# Mutating a nanobody against a DUF4426 domain-containing protein

Target sequence: MQIARQFLLAVLGGKYDDAYRMLAPEVKVSVSPVRFRAAAEPIYRQGQQRGAGIDLYRLGLRIGENDQVRWFYAFTFKSDSLVKAPQQLDVSFRDSAATGVLEFRMVPPAAESSPGSPR

Starting nanobody: QVQLVESGGGLVQAGDSLRLACAASGITLSIYDVGWFRQAPGKEREYIARIGDNGRTTYYADSVKGRYTISRDNAKNTAYLQMNSLKPEDTANYYCAATTIISRFPSRDIYEYWGQGTQVTVSS

The predicted pose of the binder on its target:
């Protein structure tokens, strides 16, 4: 949990070099700092609009495609406390030791899917 | 007006090679990861490969390891999938997809843009 929160606070504060260091080594092999900044910028912009305050909403195991298991932490913005469908921010790790970030994203609302996806 | 357009599919015989291309417009692929997926009739879509913006591969499915190679040419705004030693079970519609989301987990739900697909048919 501590790394997940510190990672998001660094992104929300525009401290991209600090956030980049918290990525797992295997992520850094394939992700340049420029690419990382592009991926992190939407979260930063949400923080600029909403304030950078976040609360832990949920944590646990998630089983994804190919039975891949991940340990995740989900945060919401403090400014969304009265919103019916708050913006969720997920940070995921290999396991509960949570030592290096393997995934981070804004999670779309449950009613939406990827636009243009073949089905 | 973002488009990903796959090309290079066709009918080939078992043992043949084929190279697919994924040409992008409306985005600059150099800040995106590119993934390749395939879907055979009556089956779920399979995530088969992913390449990072720096040209390093981050994923191959076991079903294609050693036979397929993903690559990219950012100057041409294009990604490629080289498929060697093709088998009838490789018959599928092949899709490319692009995302800025950073993840080491195989997942199609992170991909923002998708191509319409190119058919690969491998006869025995």
């Amino acid at each position: 949990m501590q790394i997940a929160r510190q990672f998001l606070l660094a992104v929300l504060g525009g401290k991209y070099d600090d956030a980049y260091r918290m990525l797992a080594p295997e992520v850094k092999v394939s992700v340049s700092p420029v690419r990382f900044r592009a991926a992190a910028e939407p979260i930063y912009r949400q923080g600029q609009q909403r304030g950078a305050g976040i609360d832990l909403y949920r944590l646990g195991l998630r089983i994804g495609e190919n039975d891949q298991v991940r340990w995740f932490y989900a945060f919401t913005f403090k400014s969304d406390s009265l919103v019916k469908a708050p913006q969720q921010l997920d940070v995921s790790f290999r396991d509960s030791a949570a030592t290096g970030v393997l995934e981070f994203r804004m999670v779309p609302p449950a009613a939406e899917s990827s636009p243009g996806s073949p089905r | 007006q973002v488009q990903l357009v796959e090309s290079g599919g066709g009918l080939v015989q078992a043992g043949d090679s084929l190279r697919l291309a994924c040409a992008a417009s409306g985005i600059t692929l150099s800040i995106y990861d590119v993934g390749w997926f395939r879907q055979a009739p009556g089956k779920e879509r399979e995530y088969i490969a992913r390449i990072g913006d720096n040209g390093r591969t981050t994923y191959y499915a076991d079903s294609v390891k050693g036979r397929y190679t993903i690559s990219r040419d950012n100057a041409k705004n294009t990604a490629y999938l080289q498929m060697n030693s093709l088998k009838p079970e490789d018959t599928a519609n092949y899709y490319c997809a692009a995302t800025t989301i950073i993840s080491r987990f195989p997942s199609r739900d992170i991909y923002e843009y998708w191509g319409q697909g190119t058919q690969v048919t491998v006869s025995s």

The target is a DUF4426 domain-containing protein from Cytophagales. Residues are numbered sequentially along each chain, not by an antibody scheme. All structures and binding outcomes here are computed, and none is measured.

The nanobody's CDR3 lies against the target's strand residues L102 to R105, placing binder I102 among target V31, F36, A39 and F104. CDR1 and CDR2 meet helical residues, notably target R35. Each variant is compared with the baseline, the best design so far.

## S103R and S107D

Against the baseline, this variant loses heavily on predicted affinity and has no reliable pose. Binder S103 hydrogen-bonds to target E103, while binder S107 only grazes target E65 and R70. Arginine could complement the glutamate's charge but may be too bulky, and the new aspartate could be repelled by nearby acids.

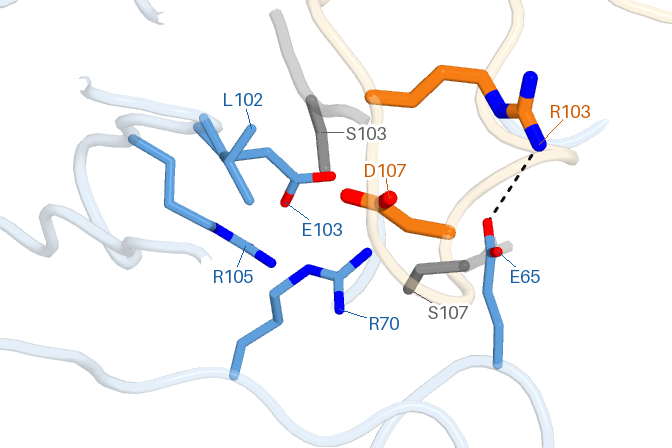
S103R and S107D near target E65, R70 and E103, with old side chains gray, new ones orange and target residues blue. These views use one predicted model apiece and draw its polar contacts as dashes; the discussion ignores those that don't recur across predictions.

## S107K and R108N

Think of this pair as a downgrade to predicted binding. Binder K107 forms a salt bridge with target E103 and rests against R70, though it lies close to the like charges of target R70 and R105. Binder N108 loses the arginine's packing and backbone hydrogen bond with target E65, which may outweigh the new bridge.

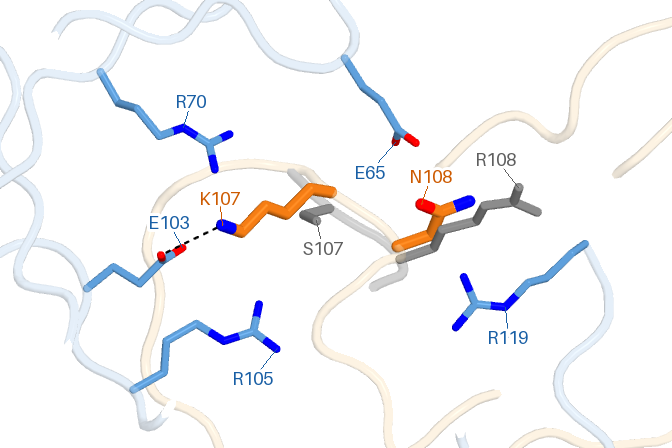
S107K and R108N with target E65, R70, E103 and R105.

## F105Y and D109Q

The computed outcome is strongly negative for binding, with no dependable placement on the target. Binder F105 sits against target R70, S92, L102 and E103, where an added hydroxyl may not fit. Neutral glutamine cannot keep binder D109's salt bridge with target R105. Either change could be responsible.

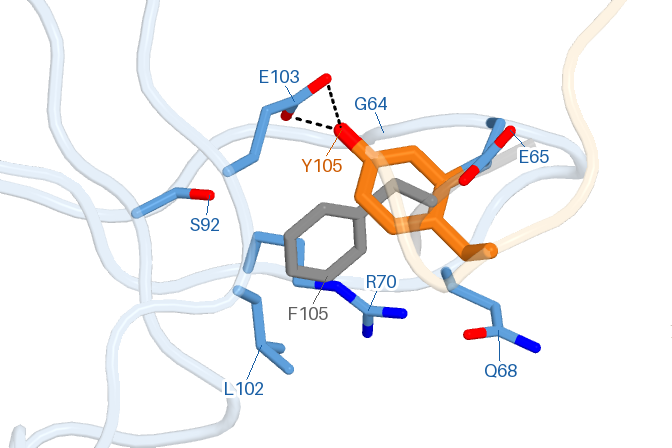
F105Y among target R70, S92, L102 and E103.

## G52K and R56Y

Predicted affinity after these mutations is greatly reduced, and the pose becomes uncertain. Binder R56 hydrogen-bonds to the backbone of target V29, a bond tyrosine may not reproduce. Binder G52 has no stable contact, but a long lysine in its place could distort CDR2.

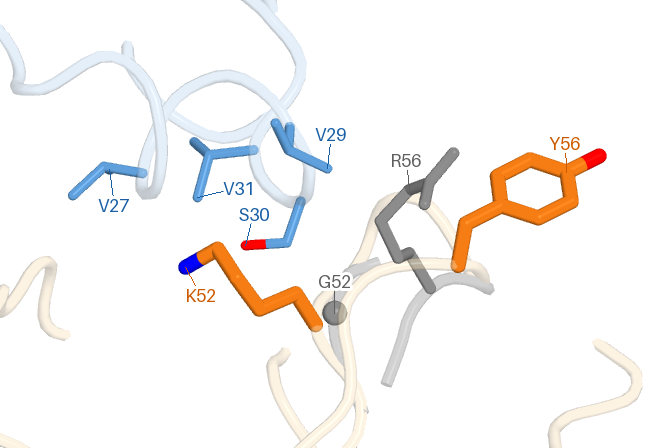
G52K and R56Y laid onto the baseline pose, near target V27, V29, S30 and V31.

## I101H and Y111H

This variant falls far behind the baseline on predicted affinity, and its binding mode is unresolved. Binder I101 leans on target R105, and a polar histidine may pack less well there. Binder Y111 makes no lasting target contact, so any effect of replacing it is probably indirect.

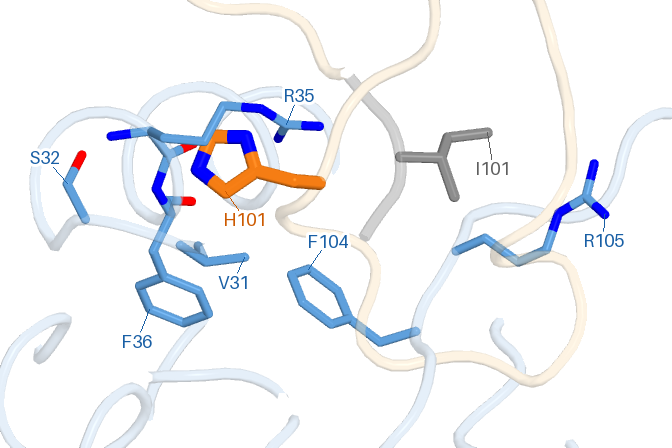
I101H laid onto the baseline pose, near target R35, F36, F104 and R105.

## T58N and S107L

These mutations amount to a downgrade in modelled binding. Binder N58 hydrogen-bonds to target S30, which threonine only brushes, and binder L107 packs against target R70. Binder I101 also gains a backbone hydrogen bond to target R35. These added contacts do not explain the decline.

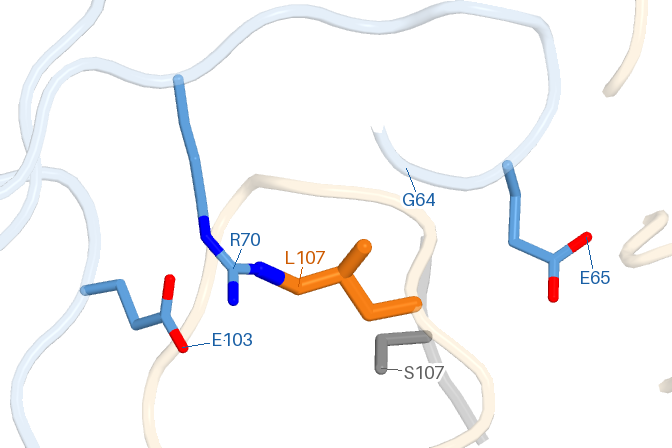
S107L beside target E65, R70 and E103.

## R104P and S107Y

For this pair, the computed result is sharply negative, without a credible pose. Binder R104 touches target E26, V27 and L102, hydrogen-bonds to the E26 backbone and pairs backbone to backbone with L102. Proline lacks an amide hydrogen and restricts the chain, so it plausibly breaks that pairing. Tyrosine at binder position 107 may also crowd the site.

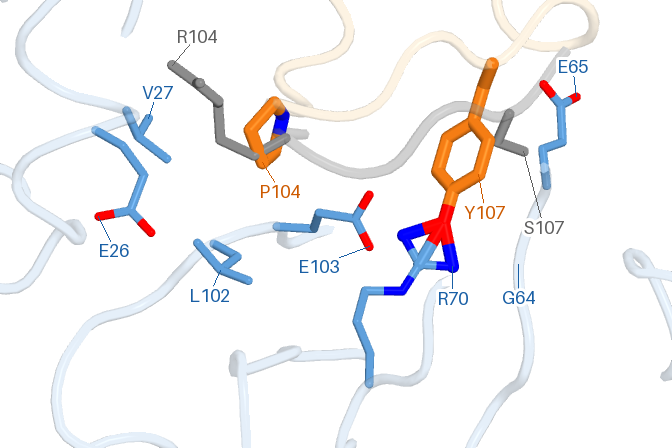
R104P and S107Y with target E26, V27, E65, R70 and L102.

## I102Y and D109N

Expected affinity drops steeply with these mutations, and no trustworthy complex emerges. Binder I102 fills a nonpolar patch and shares a backbone hydrogen bond with target F104. Tyrosine is probably too large or polar for that space, while asparagine at binder position 109 removes the charge that pairs with target R105.

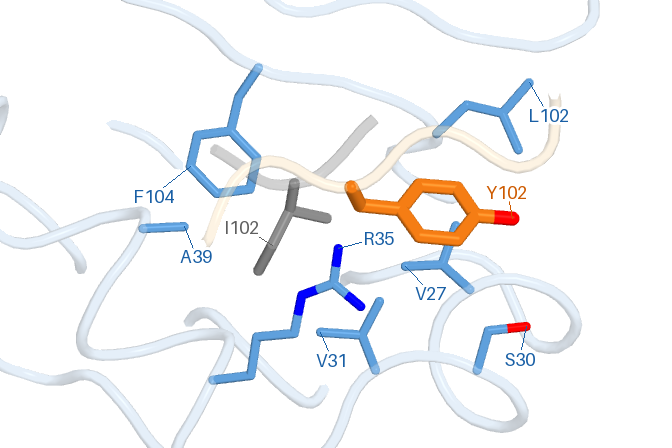
I102Y near target V31, R35, A39 and F104.

## F105L and D109Y

Against the baseline, this variant loses by a wide margin on predicted affinity and cannot be placed reliably. Leucine keeps binder position 105 hydrophobic but lacks the flat ring that lies against target R70 and its neighbours. D109Y also removes the salt bridge to target R105, so the ring's importance is not isolated.

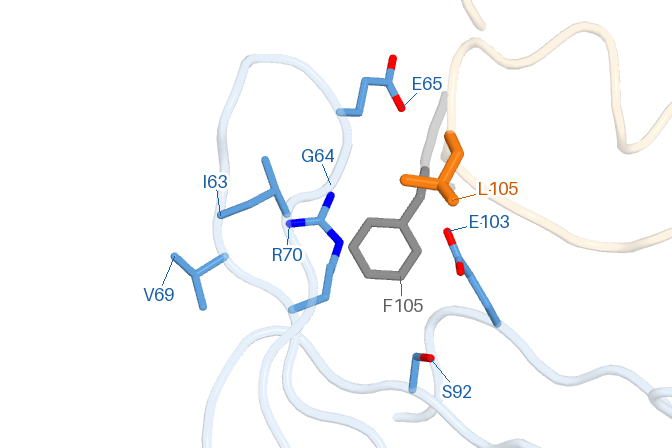
F105L near target E65, R70, S92 and E103.

## Y32L and S107A

Think of this pair as roughly neutral for predicted binding. Binder position 32 only skims target R35, whether tyrosine or leucine, and binder A107 stays at the fringe of target R70. Little contact is gained or lost, and the starting design remains the baseline.

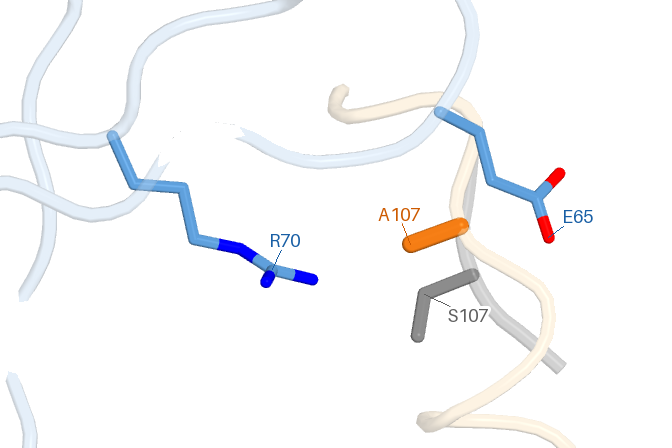
S107A beside target E65 and R70.

## T100L and P106N

The computed outcome is positive for binding, and this variant becomes the baseline. Binder L100 keeps the backbone hydrogen bond to target R35 and adds packing against A38, a small nonpolar surface suited to leucine. Binder N106 replaces proline's packing against target Q68 with a backbone hydrogen bond.

Elsewhere, binder I101 gains a backbone hydrogen bond to target R35, and binder F105 loses contact with target S92. Either mutation, or both, may supply the gain.

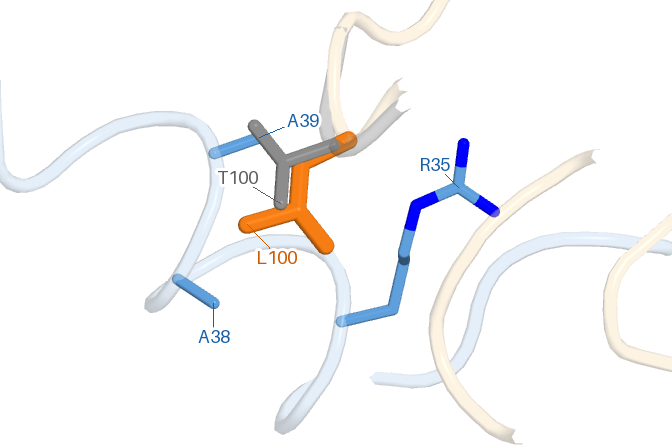
T100L with target R35, A38 and A39.

## D53P and F105H

Predicted affinity after this pair is much lower, and the pose is in doubt. In the new baseline, binder D53 forms a salt bridge with target R35, which proline cannot make. Histidine keeps a ring at binder position 105, but a smaller, more polar one that may fit poorly against target R70, L102 and E103.

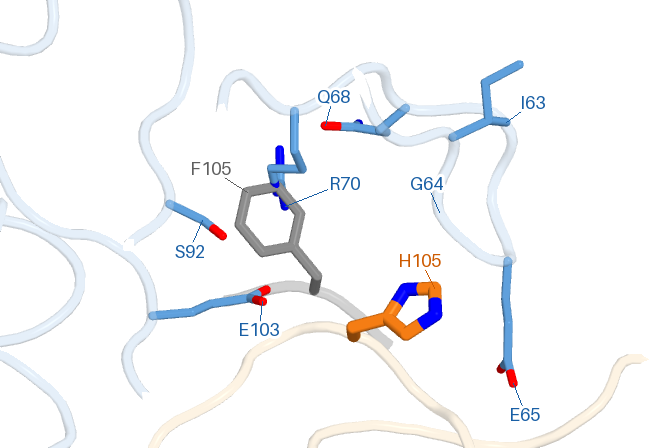
F105H near target Q68, R70, S92 and E103.

## N54S and S107I

This variant trails the baseline on predicted affinity. Binder S54 packs against target S30, which N54 now only grazes, while binder I107 makes glancing contacts with target E65, R70, E103 and R105. Isoleucine may suit these charged surroundings poorly, but the contacts show no clear cause.

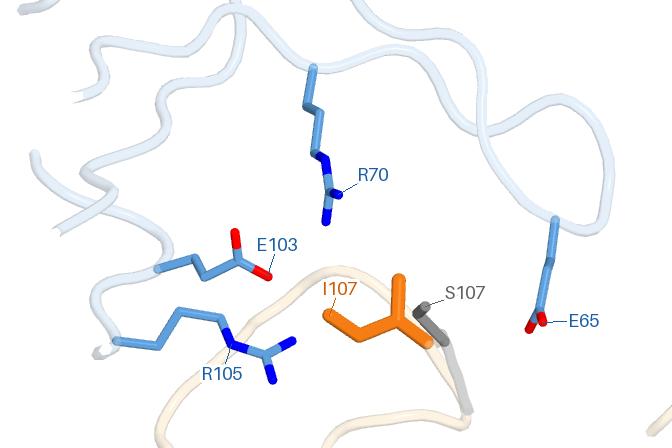
S107I among target E65, R70, E103 and R105.

## I102E and R108Y

Together these are a major downgrade to modelled binding, leaving no convincing pose. Glutamate at binder position 102 would put a charge among target V31, F36, A39 and F104, probably at a high cost in lost hydration. Tyrosine at binder position 108 gives up the salt bridge that arginine makes with target E65 in this baseline.

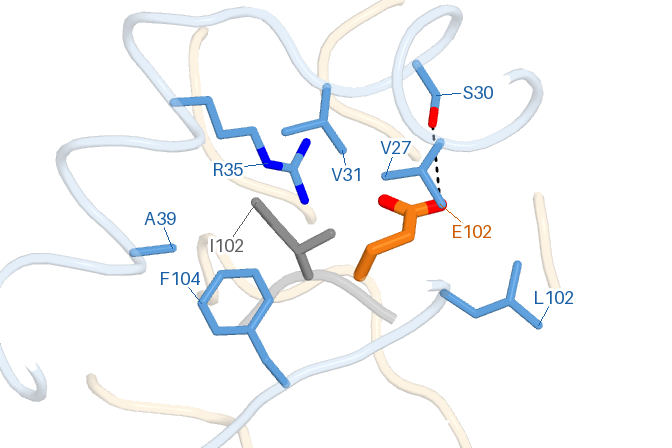
I102E near target V31, R35, A39 and F104.

## L100Q and S103Y

The computed effect on binding is strongly negative, and the docking is unreliable. Glutamine puts a polar group where binder L100 meets target A38. Tyrosine, like arginine earlier, is much larger than binder S103 and may not fit where serine hydrogen-bonds to target E103.

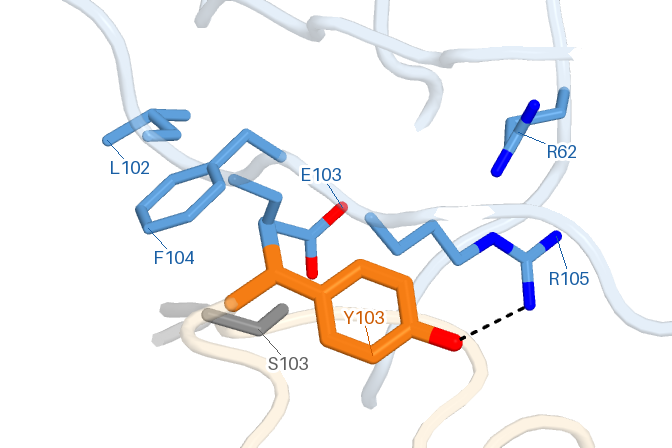
S103Y near target L102, E103, F104 and R105.

## R104M and S107R

Predicted affinity after these mutations is improved, and the variant becomes the baseline. Binder M104 loses contact with target E26 but keeps the packing against V27 and L102 and the backbone pairing with L102. An uncharged, flexible side chain plausibly suits these nonpolar neighbours.

Binder R107 rests against target R70 and forms a salt bridge with E103, despite the nearby positive charges of R70 and R105. Lysine makes the same contacts in the less favorable S107K/R108N variant, so the bridge alone does not guarantee a gain. Binder D53 also gains packing against target R35, while binder D109 loses its salt bridge with target R105. Neither mutation can be credited separately.

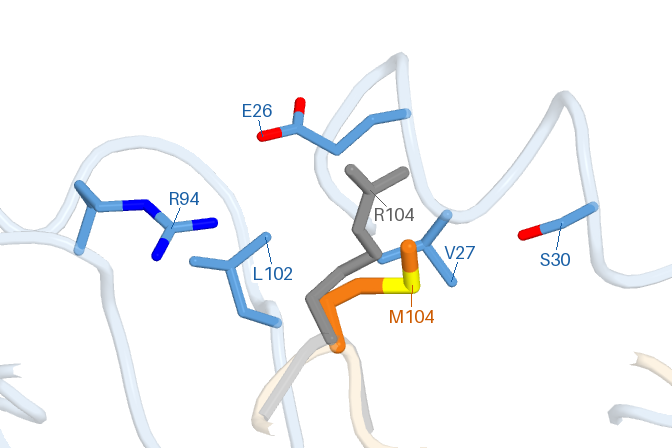
R104M with target E26, V27 and L102.

## The final design

The best design overall carries T100L, R104M, P106N and S107R. Its predicted binding is far better than the starting nanobody's, and its modelled interface is confident.

Final sequence: QVQLVESGGGLVQAGDSLRLACAASGITLSIYDVGWFRQAPGKEREYIARIGDNGRTTYYADSVKGRYTISRDNAKNTAYLQMNSLKPEDTANYYCAATLIISMFNRRDIYEYWGQGTQVTVSS

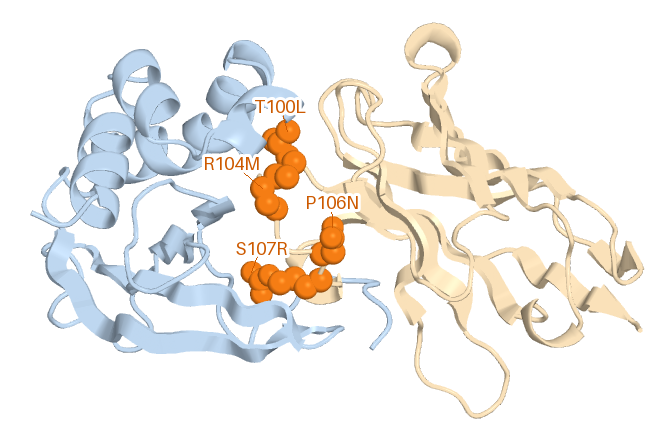
The final complex, with the target pale blue, the binder pale orange and side chains that differ from the start as orange spheres.

## What this target wants from a binder

The predictions favor a CDR3 that pairs its backbone with the target strand, through binder positions 102 and 104 to target F104 and L102. Nonpolar side chains accompany that pairing: binder L100 against target A38 and A39, I101 against target R105, I102 in the patch around target F36, M104 against target V27 and L102, and F105 against target R70 and L102.

Polar contacts surround this core. Target R35 takes salt bridges from binder D33 and D53 and hydrogen bonds from the binder backbone. Target E103 pairs with a small serine at binder position 103 and with binder R107, target E65 with binder R108, and target Q68 with binder N106 through a backbone hydrogen bond.

The predictions argue against bulk at binder position 103, proline at 104, a charged or large polar residue at 102, and replacing F105 or R108. Variants that replace binder D109 also fare badly, although the final design does without its salt bridge. Because every mutation comes with a partner, these preferences are inferences from paired changes.